# Mutations in a minibinder against a DUF4143 domain-containing protein

The target is a DUF4143 domain-containing protein from Eubacteriales.

Target sequence: MSGAFFESYVFSEIYKSYLNAGKEPPIYYYRDKDKKEIDLIIYENGALYPIEIKKSASPGKEAIKHFGVLEPVTEPDKFGELSQTKIKIGNGAVVCMANDLLPIDAKNWYVPAWMI

Starting binder sequence: SLTYEDADEIYDIVLDEYEDELKEILDNMSLGSEVALEIDVEIKSGKTYKVLVILYKDSNGDVKIIIFSSPVPIDQ

The predicted pose of the binder on its target:
């Protein structure tokens, strides 16, 4: 199975899981002019959940290299303006061919495709 | 699924055709705030996608725009 077919398979499984739950899938794709991409973004309950899809049993940490595009600028407001915002950056995932759920860092995980 | 060409076209349409609307929103945003808006974008092929635009304005007044496209077309 090529990487493109693997990506389509994972997308279809996530998409179907929302439809089976009776929900319109809140699924988006990210691309910018700098050629940075995130394969899937789930926007739900005021949070963005970034997802990369890699046909590999052991993808590297570079798979999440573009998740930082979702962050606000580098100086987050720590006063009342945080209380005004409803958009959060949730936990991220690299859906891949690993056998186990494994942490990448504090917010991000390698997620086996069979768990989707 | 959404092609890279379609996604790039959507990005350009949002920044070009919605420029004045986005600028007005950004000008009125509080420092350290975010705004999310959803719009429908029709590309040259006639397909229409649901587009999520997120606007950030940081505490220094610097702005960032992030544009997301639904992976499949929607009905009109």
């Amino acid at each position: 199975m090529s990487g493109a077919f693997f990506e389509s398979y994972v997308f279809s499984e996530i998409y179907k899981s929302y439809l089976n739950a009776g929900k319109e899938p809140p699924i988006y794709y990210y691309r910018d002019k700098d050629k940075k991409e995130i394969d899937l973004i789930i926007y739900e309950n005021g949070a963005l959940y970034p997802i990369e899809i890699k046909k590999s049993a052991s993808p590297g940490k570079e798979a999440i290299k573009h998740f930082g595009v979702l962050e606000p600028v580098t100086e987050p407001d720590k006063f009342g303006e945080l209380s005004q915002t409803k958009i959060k950056i949730g936990n991220g995932a690299v859906v891949c061919m690993a056998n186990d759920l494994l942490p990448i860092d504090a917010k991000n995980w390698y997620v086996p495709a069979w768990m989707i | 699924s959404l092609t890279y060409e379609d996604a790039d076209e959507i990005y350009d349409i949002v920044l070009d055709e919605y420029e004045d609307e986005l600028k007005e929103i950004l000008d009125n945003m509080s420092l350290g705030s975010e705004v999310a808006l959803e719009i429908d974008v029709e590309i040259k092929s006639g397909k229409t996608y649901k587009v999520l635009v997120i606007l950030y304005k940081d505490s220094n007044g610097d702005v960032k725009i992030i544009i997301f496209s639904s992976p499949v077309p929607i009905d009109q």

All structures and binding effects described here are predicted by computation, and none comes from a laboratory measurement.

1. In the binder's second strand, Y56 hydrogen-bonds to the backbone of target L70 and rests on P72. In its third, F68 lies against target Y28, Y30, I41 and L70. How does predicted affinity change with Y56->E/F68->Q? Result: It falls relative to the parent sequence, here the starting binder, and no reliable bound structure emerges. Polar side chains probably suit this hydrophobic surface poorly, though the two effects cannot be separated.

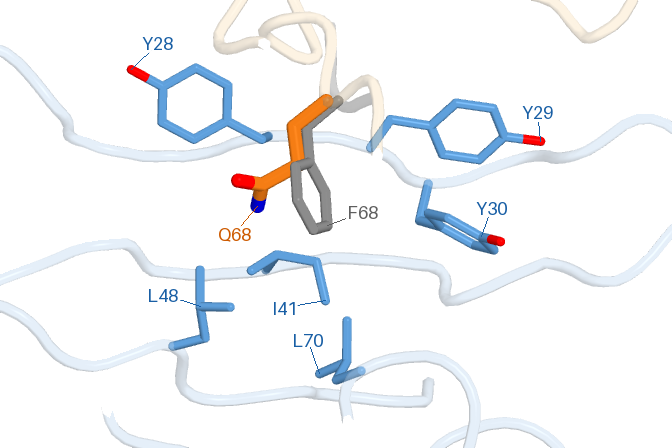
F68->Q laid onto the parent's pose near target Y28, Y30, I41 and L70, with the old side chain gray, the new one orange and target residues blue. Each close-up shows one of several predicted models, with close polar atoms joined by dashes; the text counts only contacts that most of the models share.

2. Binder I66, in the third strand, touches target Y30 and L70. Would I66->V be expected to mature affinity? Result: No, predicted affinity erodes, and the binder's placement becomes uncertain. Valine is one carbon shorter and may not fill the space between these target residues.

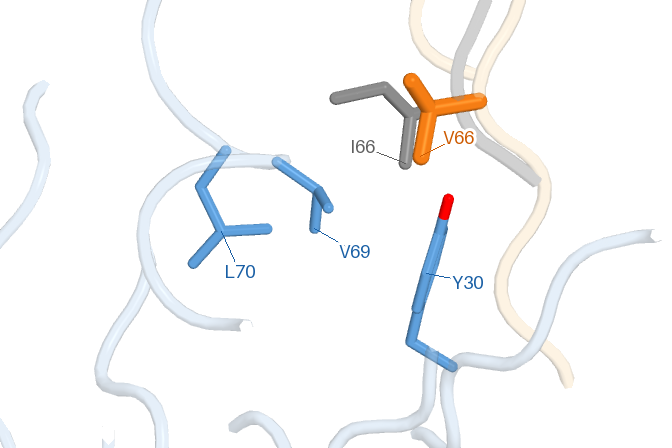
I66->V beside target Y30, V69 and L70.

3. Near the binder's N-terminus, L2 leans on target Y29, while first-strand A36 only grazes target Y43 and I87. What does L2->Y/A36->Y do to modelled binding? Result: Binding is predicted to weaken, with no dependable complex to inspect. Either added ring could crowd the interface.

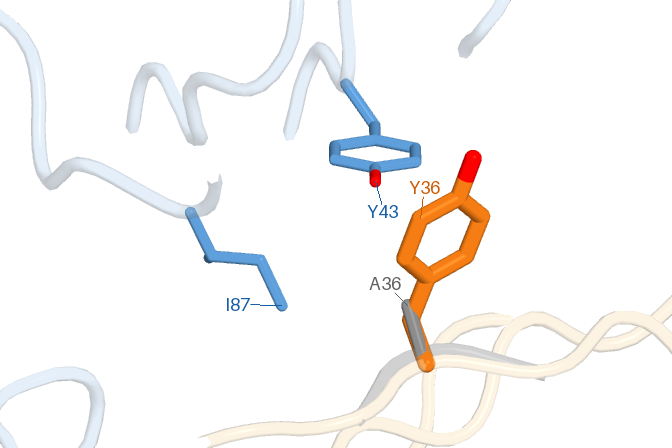
A36->Y laid onto the parent's pose beside target Y43 and I87.

4. Binder L31 sits in a loop without lasting target contact, whereas F68 meets target Y28, Y30, I41 and L70. A colleague expects L31->I/F68->Q to bind more poorly than the parent sequence. Do the predictions agree? Result: Yes, predicted binding is poorer and the pose is unresolved. Suspicion falls on F68->Q, shared with the first candidate, but neither candidate tests it alone.

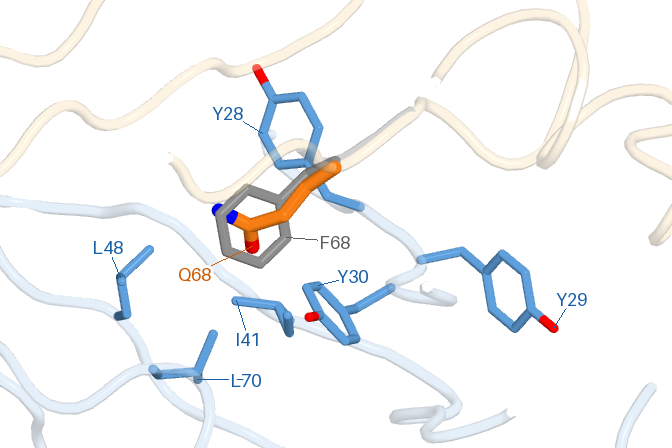
F68->Q among target Y28, Y30, I41 and L70.

5. Binder E34, in the first strand, contacts target T85 and I87, and second-strand L52 contacts target Y28 and Y43. Describe the change in predicted affinity from E34->K/L52->F. Result: It holds about steady, and the parent sequence stays. K34 touches target V73 and hydrogen-bonds to the E75 backbone, while F52 keeps the old partners and adds target I87. The binder shifts, bringing its S30 to target F79 but separating its I54 from target L48 and its D58 from target V73. The hydrogen bond from binder Y56 also goes. Gains and losses seem to cancel.

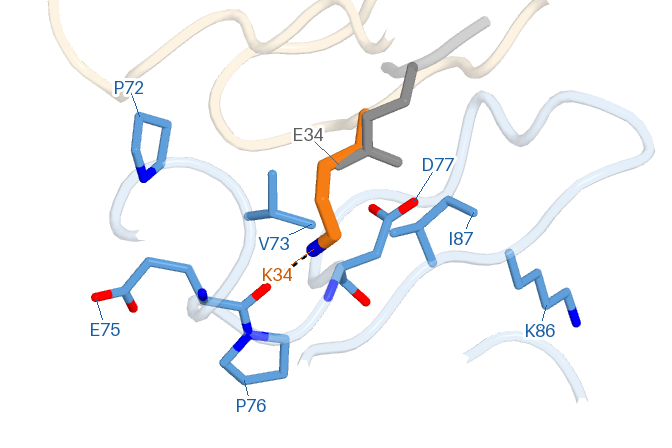
E34->K near target V73, E75 and I87.

6. Binder F68 nestles among target Y28, Y30, I41 and L70. Is F68->W an affinity-maturing mutation in the model? Result: No, computed affinity drops, and the candidate cannot be placed with confidence. Tryptophan is still aromatic, but its double ring is probably too large for a site that fits phenylalanine closely.

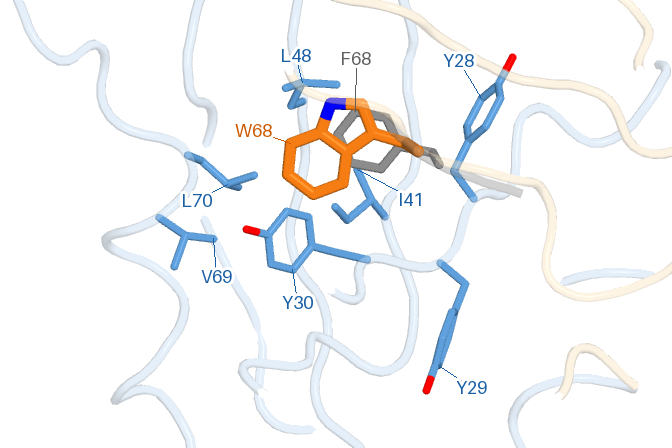
F68->W among target Y28, Y30, I41 and L70.

7. Binder Y56 touches target P72 and hydrogen-bonds to the backbone of target L70. What is the predicted consequence of Y56->F? Result: Modelled binding becomes weaker, and no trustworthy pose is found. The mutation removes only the hydroxyl, so that group appears useful, perhaps through hydrogen bonding or by keeping the ring's tip compatible with water.

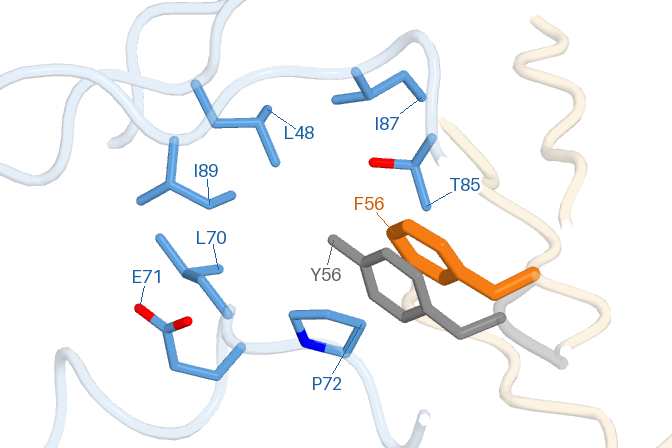
Y56->F near target L70, P72 and I87.

8. Binder K50, in the second strand, lies along target Y28. Is my colleague correct to expect poorer binding from K50->Y? Result: Yes, the prediction is worse than for the parent sequence, and the binding mode is unclear. A broad, rigid ring may be hard to accommodate beside target Y28, where a flexible lysine can bend away.

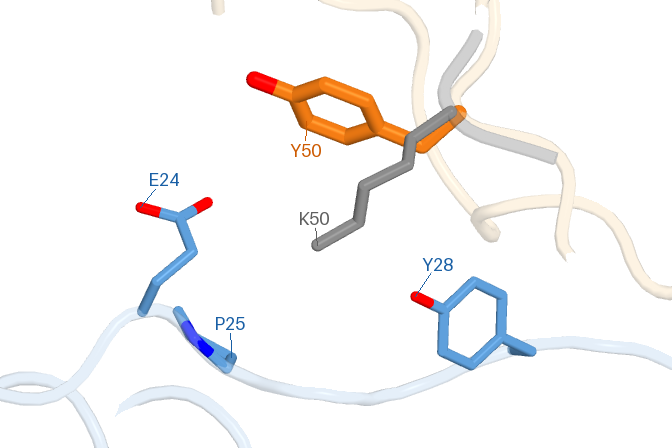
K50->Y beside target E24, P25 and Y28.

9. Binder E34 rests on target T85 and I87, while third-strand I65 has no persistent target partner. Where does E34->S/I65->V leave predicted affinity? Result: It is roughly unchanged, so the parent sequence is retained. S34 keeps only target I87, and V65 stays out of contact. Binder D8 now meets target K33, and binder K64 gains target P72 but loses its bond to V69. Position 34 looks tolerant. The hydrogen bond from binder Y56 again disappears without a clear net cost, so that bond alone may not explain the outcome of Y56->F.

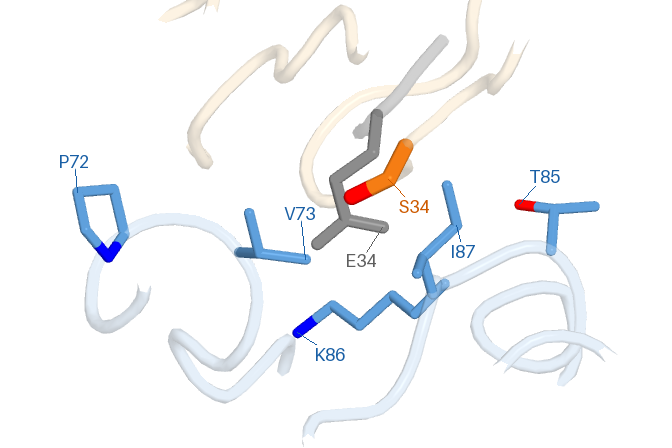
E34->S near target T85, K86 and I87.

10. Binder I67, in the third strand, only brushes target Y30. Would I67->K count as maturing the predicted affinity? Result: No, predicted affinity declines, leaving no convincing complex. So slight a contact does not explain this. Since strand side chains alternate direction, I67 probably faces the binder's own core, where a charge could disturb the fold.

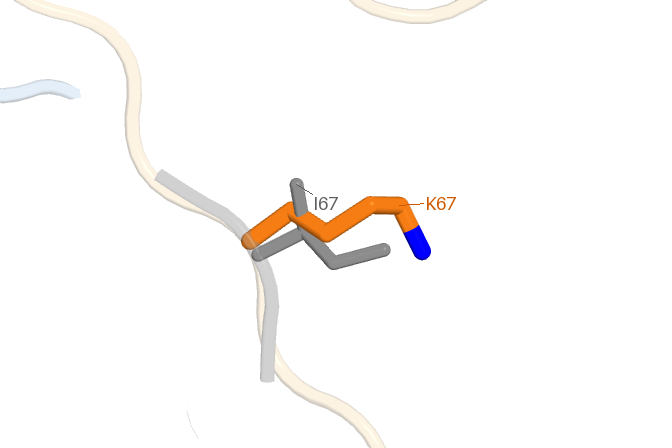
I67->K, with no target residue close enough to be drawn.

11. Binder F68 presses on target Y28, Y30, I41 and L70. How is F68->H expected to affect binding? Result: Predicted binding weakens, and the model settles on no firm pose. Histidine keeps a flat ring but is smaller and more polar. Together with F68->W, this suggests that the site selects for both size and hydrophobicity.

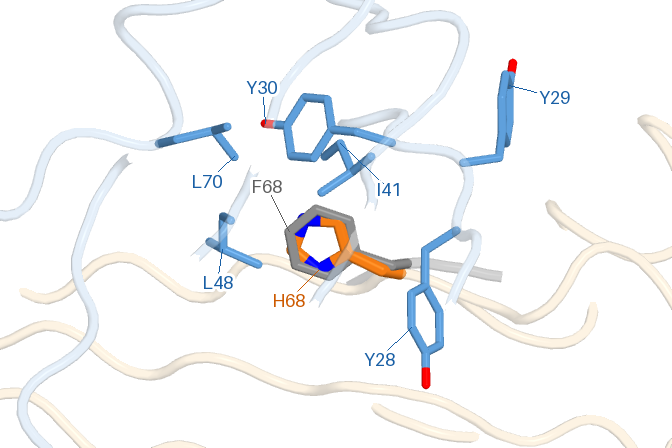
F68->H among target Y28, Y30, I41 and L70.

12. In the loop after the binder's third strand, P71 touches target F11 and I27. My colleague suspects that P71->M will bind more poorly than the parent sequence. Does the model bear this out? Result: No, it is predicted to bind far more strongly and becomes the parent sequence. M71 keeps both partners and extends to target Y28, Y29 and L40. Binder S70 also gains target Y28 and binder Y11 gains target D32, although binder Y4 loses target E37. The long, flexible methionine probably fills hydrophobic space that proline cannot reach.

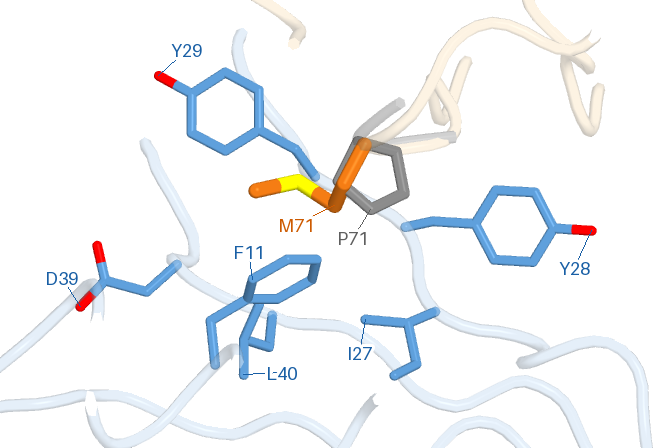
P71->M among target F11, I27, Y28, Y29 and L40.

13. Y11, in the binder's first helix, now rests against target D32 and K33. What happens to predicted affinity with Y11->F? Result: It falls sharply. F11 of the binder keeps both partners, but elsewhere binder K50, F68 and M71 lose target Y28, L48 and I27, respectively. A hydroxyl plausibly suits these charged neighbors better than a bare ring, though the local contacts do not account for so large a drop.

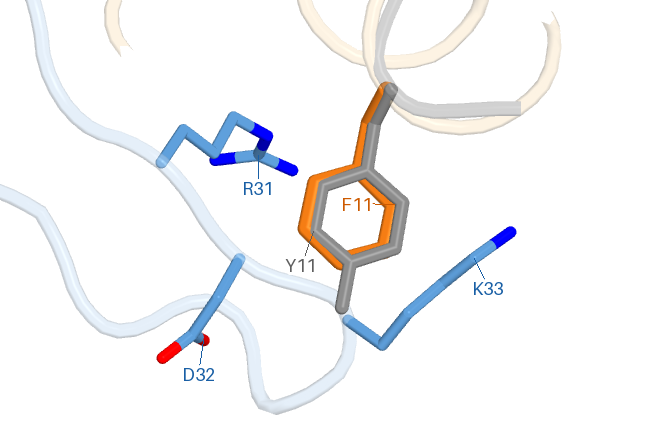
Y11->F beside target R31, D32 and K33.

14. In the current parent sequence, F68 contacts target L48 as well as Y28, Y30, I41 and L70. Does F68->Y mature affinity in the prediction? Result: No, computed affinity erodes severely, and no credible pose remains. The added hydroxyl probably meets a tight, nonpolar space with no hydrogen-bonding partner, consistent with the other substitutions here.

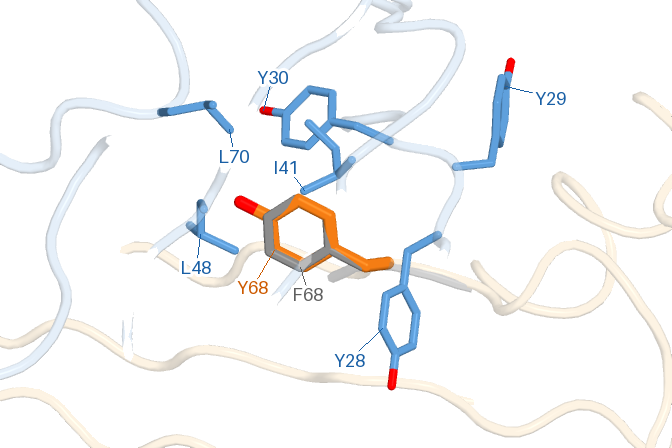
F68->Y among target Y28, Y30, I41, L48 and L70.

15. Binder Y11 contacts target D32 and K33. Third-strand K64 hydrogen-bonds to the backbone of target V69 and E71 and touches V73. What follows for modelled binding from Y11->F/K64->R? Result: Binding is predicted to be much weaker. Binder F11 retains only target K33, and R64 keeps the hydrogen bonds but leaves target V73. Binder I66 and F68 lose target L70 and L48, respectively. Y11->F is already very costly alone, so arginine evidently fails to rescue it, and its own effect is unknown.

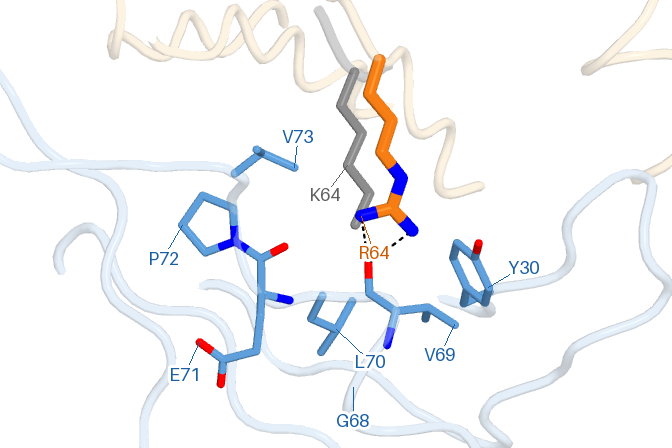
K64->R near target V69, E71 and V73.

16. Binder K50 now forms a salt bridge with target E24 and touches Y28, while binder K64 bonds to the target backbone at V69 and E71. A colleague thinks K50->R/K64->L will bind more poorly than the parent sequence. Is that the prediction? Result: Yes, by a wide margin. R50 preserves the salt bridge but leaves target Y28, and L64 only rests on target P72. Binder V72 gains target F11, while binder I66 loses target L70. Leucine's side chain cannot donate hydrogen bonds, a likely cause, although arginine may contribute.

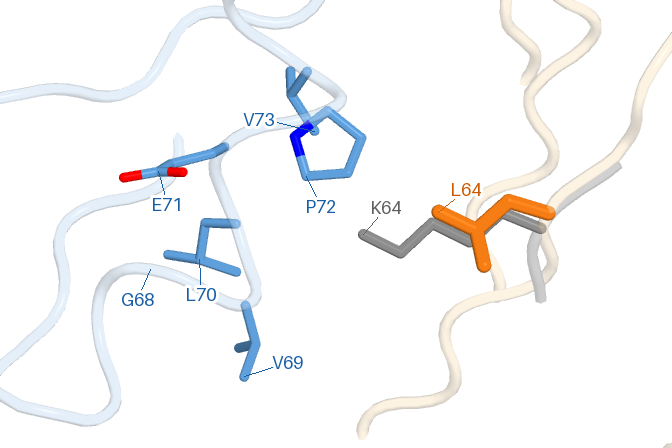
K64->L near target V69, E71 and P72.

17. Binder D58, in the second strand, touches target V73 and T74, close to where binder K64 bonds to target V69 and E71. Describe the effect of D58->E/K64->E on predicted affinity. Result: It drops steeply. E58 makes only glancing contact, and E64 trades the hydrogen bonds for a touch on target P72. Binder I66 again loses target L70. Backbone carbonyls probably favor a positive donor over a carboxylate, but the two mutations are not tested separately.

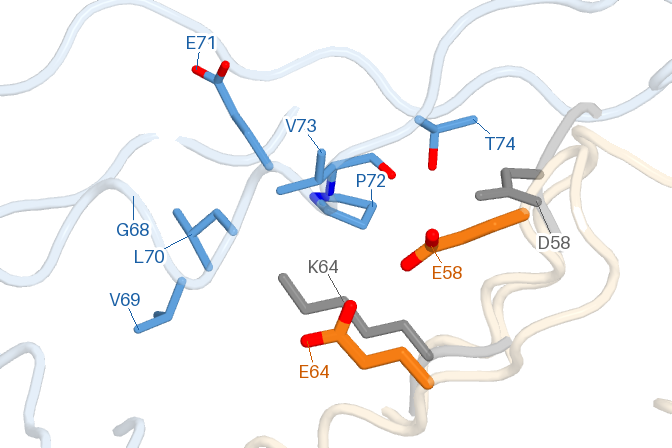
D58->E/K64->E along target V69, E71, P72, V73 and T74.

18. Y4, at the start of the binder's first helix, lies on target Y29 and R31. Would Y4->P be expected to mature affinity? Result: Yes, predicted affinity improves, and this candidate becomes the parent sequence. P4 keeps only target R31, while binder A7 gains target R31 and binder V72 gains target F11. Proline is often well suited to a helix's first turn, and its compact ring may let the helix settle against the target.

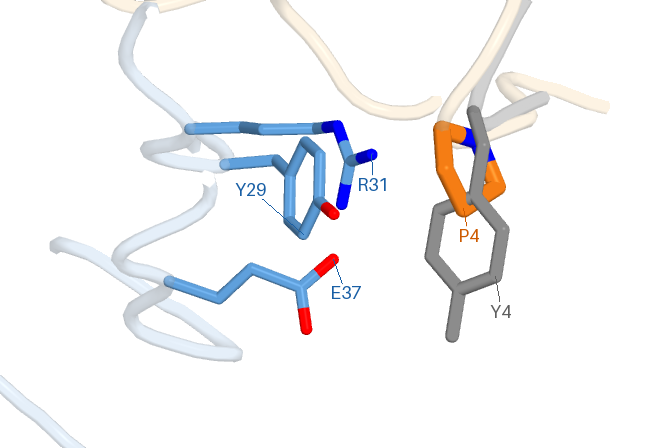
Y4->P near target Y29, R31 and E37.

19. Binder L2 leans on target Y29, and in this parent sequence K50 only skims target E24 and Y28. What consequence does L2->I/K50->A have for predicted binding? Result: Modelled binding becomes stronger, and both mutations are carried forward. I2 stays on target Y29, A50 lightly brushes target Y28, and binder M71 gains a backbone-to-backbone hydrogen bond with target I27. A better fit at position 2 or less bulk at position 50 could let the chains close up, but neither mutation can be credited alone.

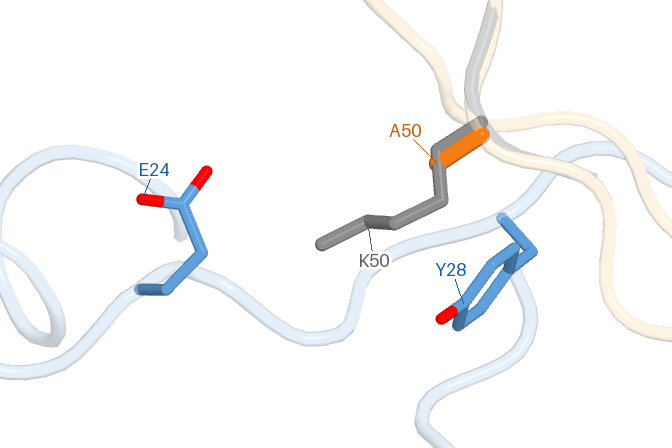
K50->A beside target E24 and Y28.

The best design overall carries L2->I/Y4->P/K50->A/P71->M. It is predicted to bind far more strongly than the starting binder, with a confidently modelled interface.

Final binder sequence: SITPEDADEIYDIVLDEYEDELKEILDNMSLGSEVALEIDVEIKSGKTYAVLVILYKDSNGDVKIIIFSSMVPIDQ

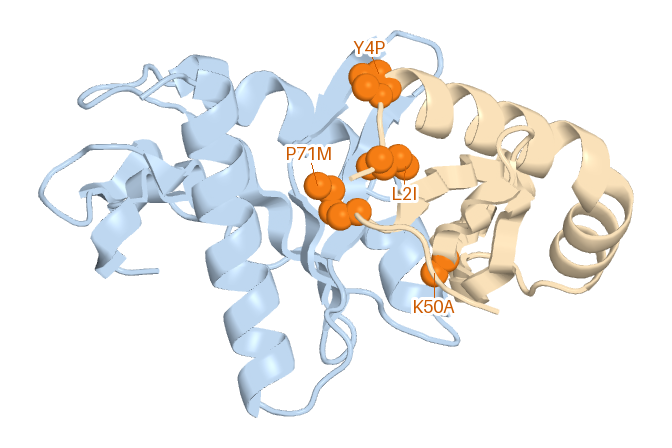
The whole final complex, with the target pale blue, the binder pale orange and the side chains that differ from the start as orange spheres.

For this target, the predictions favor a binder whose third strand pairs with the target backbone, through binder S69 and target Y29, and sets closely fitted hydrophobic side chains beside it. Binder position 68 prefers phenylalanine against target Y28, Y30, I41, L48 and L70, and position 66 prefers isoleucine to valine. At position 71, methionine reaching toward target F11, I27 and L40 gives the largest predicted gain. Binder L52, I54 and V72 extend the hydrophobic contact.

Around this center, the predictions favor tyrosine at binder positions 11 and 56, and proline at position 4 beside target R31. Lysine at position 64, bonding to the target backbone at V69 and E71, is worth keeping, though it is only ever changed alongside another residue. Isoleucine at position 2 and alanine at position 50 are favored as a pair, and position 34 appears permissive.

The changes to avoid, on these predictions, are a larger or more polar ring at binder position 68, a shorter side chain at 66, loss of the hydroxyl at 11 or 56, a bulky ring at 50 and a charge at the probably inward-facing position 67.